Designing a minibinder for a Lactobacillaceae oxidoreductase

The target is an NAD(P)-dependent oxidoreductase from Lactobacillaceae: MFNKLGINPILGQDIINSISVNKKLFAKFNNKTILISGVTGLVGSHLAMTFALYSYLNNESVKIIGLVRDLNKAKEIFGGLFANINFVNFDINEDLKIDDKVDFIFHTIAVTDSREITEFPVESLDTMYFGTKKLLDLARDKKSKFLYLSSMEVYGVTNPAQTKISEKDIGYIDIGNVRNVYSEGKRVCEMLVRSYAEEYGLKGYNARLAQTFGSGTSSQDSRVFADFARSALHEKPLIIKSTGKSVGNYVDIGDALIAFLMILISGKPGEAYNIVNENLSMTIYDLAKLVSELISEGRSKVLIATDINKSKNFAPDTTMHLSSSKIRELGWSPTSSLKDMFSKMVQSWSNQAAGKDLG

The starting binder is: SDEEFEVEFSAEDDFEDILQALIEIFEKLKTSDNPQFIINFELNDDEFDDLIELAEEKMEEAKDEGDEEKLEILEDVLDLLEYLKD

A model of the two together, with the target as the first chain:
């Protein structure tokens, strides 16, 4: 099936397993139209492929509209499922016309390239704010439920005495530092969602996502966990450019998508939800050791090496541990360990010749 | 309990000595069950470039001598230096 559809078989099977375990939840989307912004990004493409496969297997029960800037990239990502998604060009400077009903909007556009953020902070903020406002206006017009993909970055610098960080524990962000445009942009967009809920009764929700990966994560992903995995695959040293003491927060991409659906069905409008697997948090050093053991059987050694001149400008280590208590009250229960997530990611890289990895 | 080795390198050091120390660290990493080296560089981009060039010269020497083990170590050293420069 997946080879005929041109889909990475590891990703495809992971999606089918998730659908099979969550049949009642997915059935709540039968005969609905969903719209996904950022449909070629990691989260957006995984979500679109999940619904496309669900609909393919269930008599085309879900209509999918994907907002895109690069249609050729979408053709590569979705393969044989490309025809099952209605792609619409999205430019924040142009009117967005959608004639169909839209029951759910997943706003997943993100500016994640740190170089783009620091070099083009005005454009980054424009994309976040005006893009979000335009989609909120669409949601208001169509009476859609609206999910905003936010980030754990909204927390900024939290109280170090707190053992767990809940949704009301928003910390400090230095607006005098332009690199914080991402965090502030996410905060202002969360406030837009809250404001539309209060003023217009919009059923909008904020999903504060921890670091997300798993099947379909790009082999070119620039994040630290992916660098460690690539190094371990080639039995090269895993190099930590910091103290290694900062704590990472993680969640499997399949588990995250289930949380999005549960929020849309059972969440409280205007509110924010942390999406994190609390059992997976660990230091960068411990993550490197885990990856070395898992992928190289300990042959890739872990090394701390720094450039003192560059590290003088680094933020202090953080020990932020996100709480998932609120999302778990909706019945959400994450299922994947870091071992599972790394195994699925790496296996999907080995099968890239049979299909395309996501965004 | 295992000891943690912390070393610092700066432009005041002889770059041949820096490179030799890096080779020895990577040799010891291959045999260590518990990696305990912390390496701190205080070099600017030009000084990193000079050290990289020296490592490339040593790689050519290792190739000419047929010393595959030293070549592998120097590849790791070069990768480290390029990673830190960026």
């Amino acid at each position: 099936m997946f080879n005929k559809l041109g889909i990475n078989p590891i990703l495809g099977q992971d999606i089918i397993n998730s659908i099979s375990v969550n049949k009642k939840l997915f059935a709540k989307f039968n005969n609905k139209t969903i719209l996904i912004s950022g449909v070629t990004g990691l989260v957006g493409s995984h979500l679109a492929m999940t619904f496309a496969l669900y609909s393919y297997l269930n008599n085309e029960s879900v209509k999918i509209i994907g907002l895109v800037r690069d249609l050729n990239k979408a053709k590569e990502i979705f393969g044989g499922l490309f025809a099952n998604i209605n792609f619409v060009n999205f430019d924040i400077n142009e009117d967005l016309k959608i004639d169909d009903k839209v029951d759910f909007i997943f706003h997943t556009i993100a500016v994640t390239d740190s170089r783009e953020i620091t070099e083009f902070p005005v454009e980054s903020l424009d994309t976040m704010y005006f893009g979000t406002k335009k989609l909120l206006d669409l949601a208001r017009d169509k009476k859609s439920k609206f999910l905003y993909l936010s980030s754990m970055e909204v927390y900024g610098v939290t109280n170090p005495a707190q053992t767990k960080i809940s949704e009301k524990d928003i910390g400090y962000i230095d607006i005098g530092n332009v690199r914080n445009v991402y965090s502030e942009g996410k905060r202002v967009c969360e406030m837009l969602v809250r404001s539309y809920a209060e003023e217009y009764g919009l059923k909008g929700y904020n999903a504060r996502l921890a670091q997300t990966f798993g099947s379909g994560t790009s082999s070119q992903d620039s994040r630290v966990f992916a660098d460690f995995a690539r190094s371990a695959l080639h039995e090269k040293p895993l190099i930590i450019k910091s103290t290694g003491k900062s704590v990472g927060n993680y969640v499997d991409i399949g588990d995250a998508l289930i949380a999005f659906l549960m929020i849309l069905i059972s969440g409280k409008p205007g509110e924010a939800y942390n999406i994190v697997n609390e059992n997976l948090s660990m230091t960068i050093y411990d993550l490197a050791k885990l990856v070395s053991e898992l992928i190289s059987e300990g042959r890739s050694k872990v090394l701390i090496a720094t450039d003192i001149n560059k590290s003088k400008n680094f933020a202090p280590d953080t020990t932020m541990h996100l709480s998932s208590s609120k999302i778990r009250e909706l019945g959400w229960s994450p299922t994947s360990s870091l071992k599972d997530m790394f195994s699925k990611m790496v296996q999907s890289w080995s099968n890239q010749a049979a299909g395309k990895d996501l965004g | 309990s295992d000891e943690e080795f912390e070393v610092e390198f700066s432009a005041e050091d002889d770059f041949e000595d820096i490179l030799q120390a890096l080779i020895e660290i990577f040799e010891k990493l291959k045999t260590s069950d518990n990696p305990q080296f912390i390496i701190n560089f205080e070099l600017n981009d030009d000084e990193f470039d000079d050290l990289i060039e020296l490592a490339e010269e040593k790689m050519e020497e290792a190739k000419d001598e047929g010393d595959e083990e030293k070549l592998e170590i120097l590849e790791d050293v070069l990768d480290l230096l390029e990673y830190l420069k960026d």

All structures and binding changes described here are computed predictions, not experimental observations.

Would a variant with F to M at position 41 and E to Y at position 42 be a stronger or a weaker candidate than its parent, the starting binder?

Prediction: Far weaker, it seems. In the parent's second strand, F41 makes backbone hydrogen bonds with target T306 and I308, while E42 rests against I308. The variant cannot be placed reliably on the target, so neither substitution can be singled out. Both are dropped.

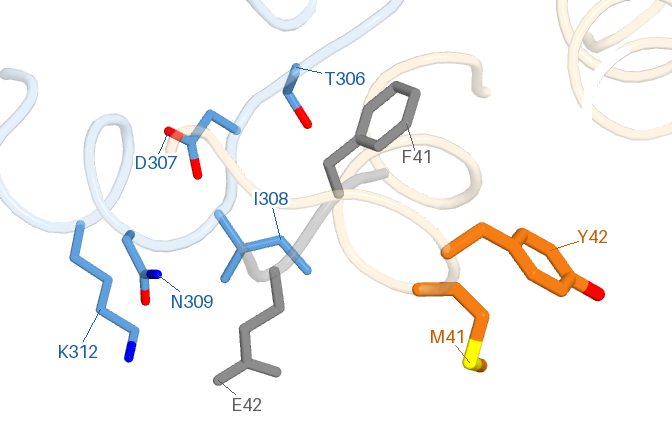
F to M at position 41 and E to Y at position 42, overlaid on the parent's pose near target T306, D307 and I308, with old side chains gray, new ones orange and target residues blue. The close-ups each come from a single predicted structure, whose polar contacts are dashed; some don't hold up in repeat predictions, and the text doesn't count them.

True or false: would F to S at position 26, N to T at position 40 and L to V at position 80 together outperform the parent?

Prediction: False, the variant would underperform, so the parent stays. In the binder's first helix, S26 loses the contacts F26 makes with target P237 and L303. On the strand, T40 still meets target I308 but lacks the hydrogen bond to T306. V80, in the third helix, keeps its contacts with target I239 and L303. The lost packing or hydrogen bond may be responsible.

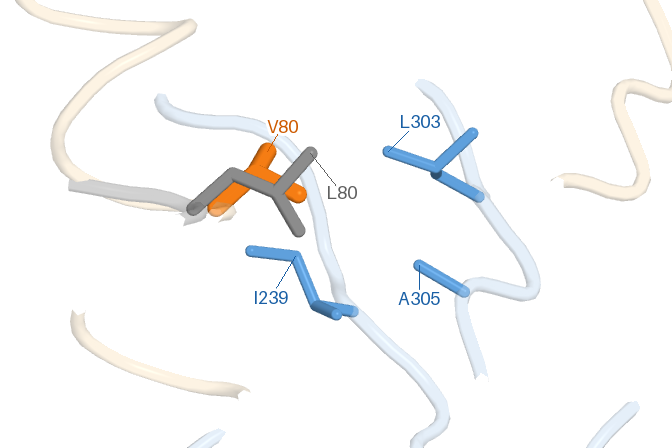
L to V at position 80, with target I239, L303 and A305.

Is I to V at position 39 with L to R at position 43 a gain, a loss or neutral for binding?

Prediction: A large loss, and neither is kept. Binder V39 retains the strand's backbone bonds to target I304 and T306, but the shorter side chain no longer reaches L303. In the following loop, R43 loses the backbone bond to target N309 and only grazes the surface. Either change could loosen the strand pairing.

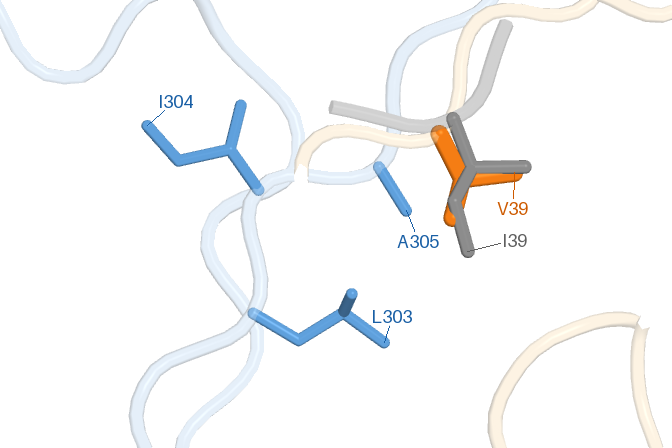
I to V at position 39, with target L303, I304 and A305.

Could F to D at position 41, D to Y at position 76 and L to I at position 80 weaken the interaction?

Prediction: Yes, they likely weaken it greatly, and the parent stands. No dependable bound arrangement emerges. A charge replaces the ring on the pairing strand, the third helix loses the acid that pairs with target K236, and the side chain facing target I239 and L303 changes shape. Any of these might contribute.

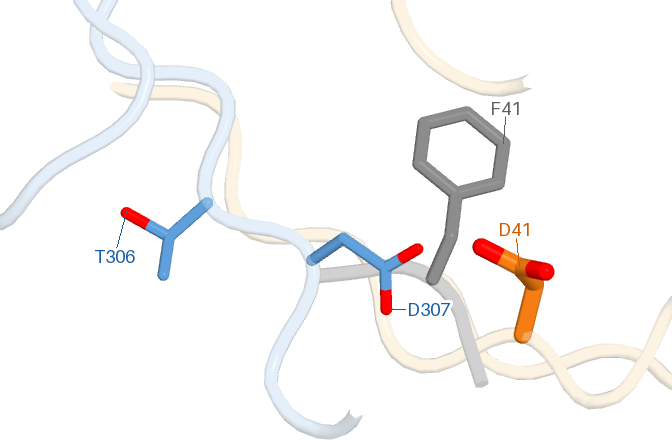
F to D at position 41, with target T306 and D307.

What is the verdict on L to Q at position 80 with L to T at position 84?

Prediction: Detrimental, so both third-helix leucines stay. Binder Q80 keeps target I239 but trades L303 for A305. T84 gains a hydrogen bond to the target backbone at A305, yet loses contact with K241 and a backbone bond to K310. Polar side chains may cover this largely nonpolar patch less well.

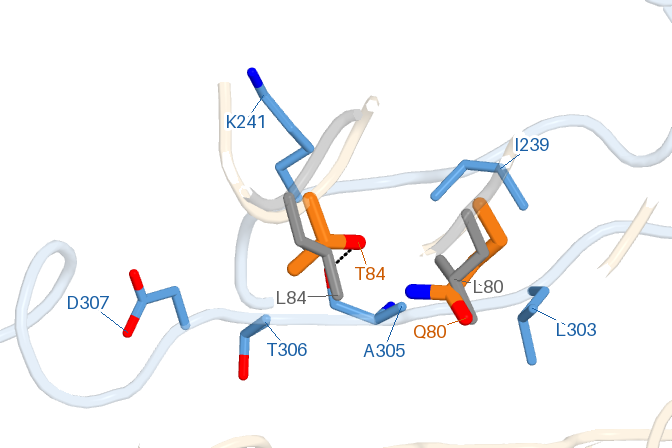
L to Q at position 80 and L to T at position 84, with target I239, K241, L303 and A305.

Would N to A at position 34 make a stronger or a weaker candidate?

Prediction: Stronger, it seems, and this variant becomes the parent. The binder's loop residue N34 has no lasting target contact, and A34 only brushes target K301. Nearby, however, binder Q36 gains a hydrogen bond to the backbone of target V302. The benefit may be indirect, through how the loop settles.

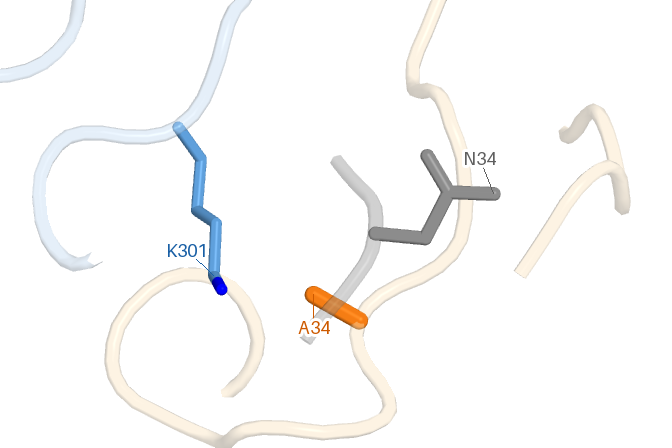
N to A at position 34 near target K301, with the earlier binder overlaid on the new pose.

True or false: would D to E at position 2, F to Y at position 48 and D to Y at position 79 together outperform the parent?

Prediction: True, they would, and all three carry forward. Unlike D79, binder Y79 reaches the target from the third helix, hydrogen bonding to S231 and lying against K236, P237 and I239. In the second helix, Y48 keeps its contact with target D307 and adds a hydrogen bond, as its hydroxyl allows. Loop position 2 makes no lasting contact in either form at this stage. Elsewhere, binder D45 gains a salt bridge to target K310, while Q36 loses its hydrogen bonds to target Y285 and V302. The tyrosines are plausible contributors, but neither is tested alone.

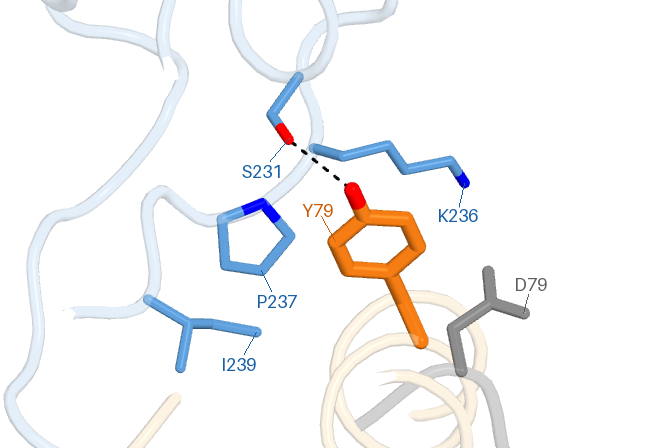
D to Y at position 79, with target S231, K236, P237 and I239.

Is F to Y at position 26 a gain, a loss or neutral?

Prediction: A loss, so F26 stays. Both rings sit against target P237 and L303, and the contacts do not explain the difference. Perhaps a hydroxyl is costly to bury beside these nonpolar residues.

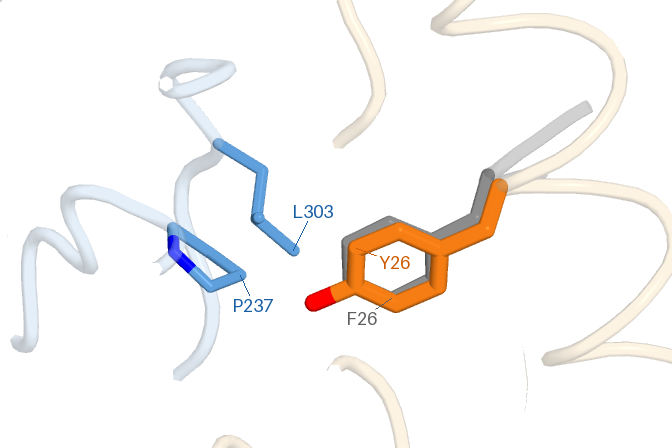
F to Y at position 26, with target P237 and L303.

Could Q to L at position 36 with Y to K at position 83 weaken the interaction?

Prediction: Unlikely; the pair should strengthen it, and both join the parent. On the binder's second strand, L36 keeps contact with target Y285 and adds nonpolar packing against I304. In the third helix, K83 gives up the tyrosine's packing against target K241, but keeps the backbone bond to it and the contact with I239. Its positive charge also forms a salt bridge with target D227. Either substitution, or both, may account for the gain.

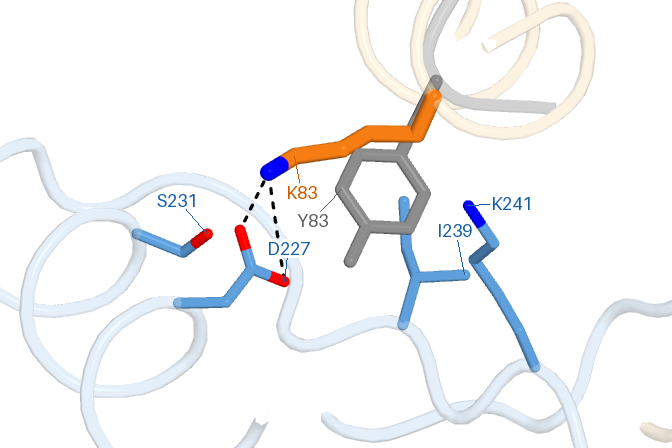
Y to K at position 83, with target D227, S231, I239 and K241.

What is the verdict on F to E at position 37, F to Q at position 41 and L to I at position 84?

Prediction: Strongly detrimental, and none is kept. Binder E37 loses its backbone pairing with target I304, which L36 takes over, and Q41 loses its pairing with target T306 and I308. Binder I84 holds target A305 but not T306. The disturbed strand pairing probably matters, though no one substitution can be blamed.

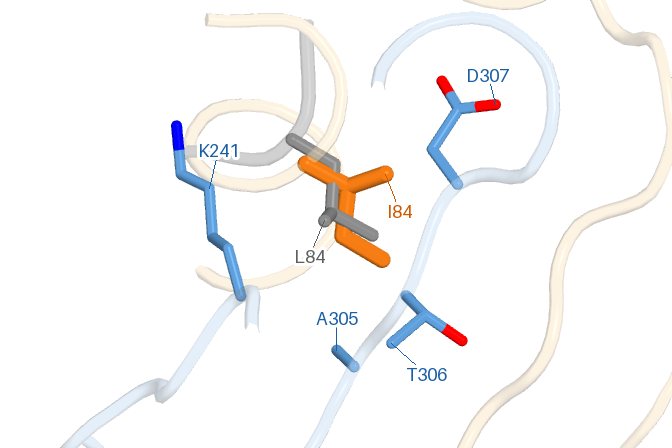
L to I at position 84, with target K241, A305, T306 and D307.

Would F to H at position 41 make a stronger or a weaker candidate?

Prediction: Far weaker, it seems, so F41 stays. H41 loses the backbone bonds to target T306 and I308 and the packing against D307. Binder N40 and L43 lose their hydrogen bonds to the target too. Since one substitution does all this, the large nonpolar ring probably holds the strand in position in a way the smaller, more polar histidine cannot. That fits the poor predictions for variants carrying M, D or Q here.

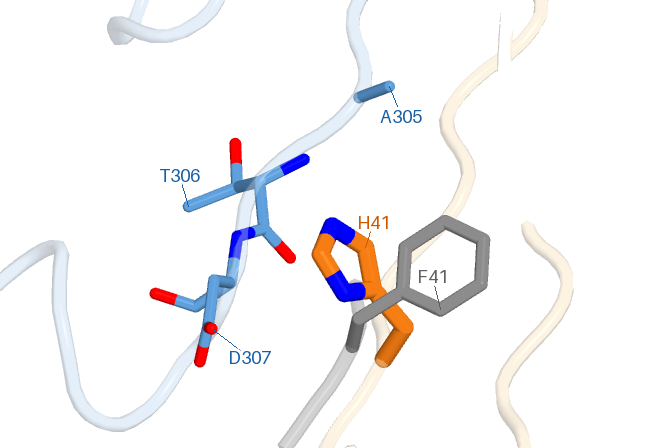
F to H at position 41, with target A305, T306 and D307.

True or false: would E to S at position 42 with D to N at position 86 outperform the parent?

Prediction: False, the two would roughly tie, and the parent is retained. Binder S42 only skims target I308, where E42 packs against it. At the binder's end, position 86 hardly meets the target either way. Neither side chain appears to contribute much.

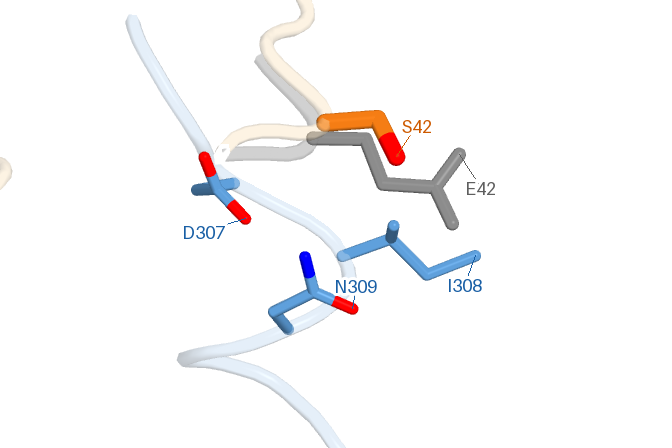
E to S at position 42, with target D307, I308 and N309.

Is E to Q at position 42 with E to P at position 75 a gain, a loss or neutral?

Prediction: About neutral, leaving the parent unchanged. Binder Q42 lies against target I308 as E42 does, suggesting the charge is dispensable. Position 75 remains at the fringe of target K236. Proline often disrupts helices, but no net cost shows at this spot in the third helix.

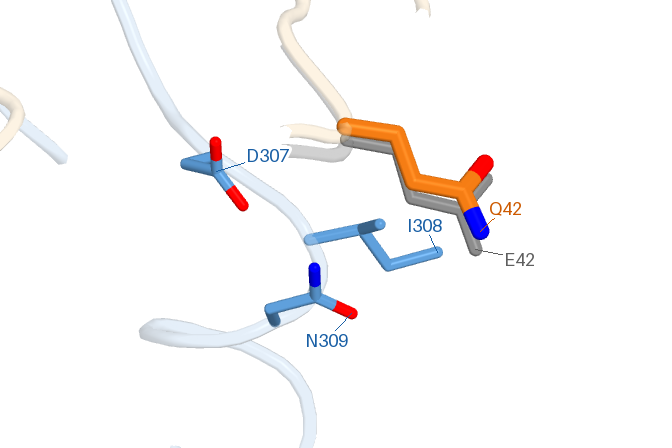
E to Q at position 42, with target D307, I308 and N309.

The best design overall comes from round nine and carries E2, A34, L36, Y48, Y79 and K83. It is predicted to bind far better than the starting binder, with a confidently modelled interface.

Its sequence is: SEEEFEVEFSAEDDFEDILQALIEIFEKLKTSDAPLFIINFELNDDEYDDLIELAEEKMEEAKDEGDEEKLEILEDVLYLLEKLKD

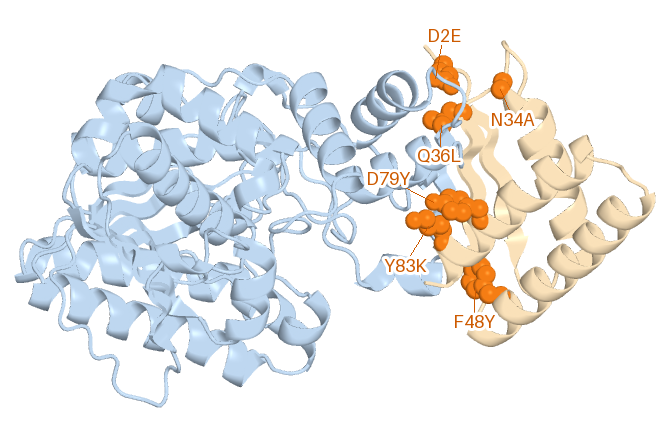
The final complex, with the target pale blue, the binder pale orange and side chains that differ from the start as orange spheres.

What does this target want from a binder? The predictions favor a strand whose backbone, at binder positions 37, 39 and 41, pairs with target I304, T306 and I308. Phenylalanine at 41 is the clearest preference, and phenylalanine at 26 suits target P237 and L303. Alanine does better than asparagine in the loop at 34.

On the evidence of combined substitutions, they also favor keeping binder I39, N40 and L43, with leucines at 36, 80 and 84 covering nonpolar target surface. Polar groups fit where they have partners: binder Y48 with target D307, Y79 with target S231, and K83 with target D227. Binder positions 42, 75 and 86 appear tolerant. The changes to avoid are replacing F41, adding a hydroxyl at 26, making 80 and 84 polar together, and anything that unsettles the strand pairing.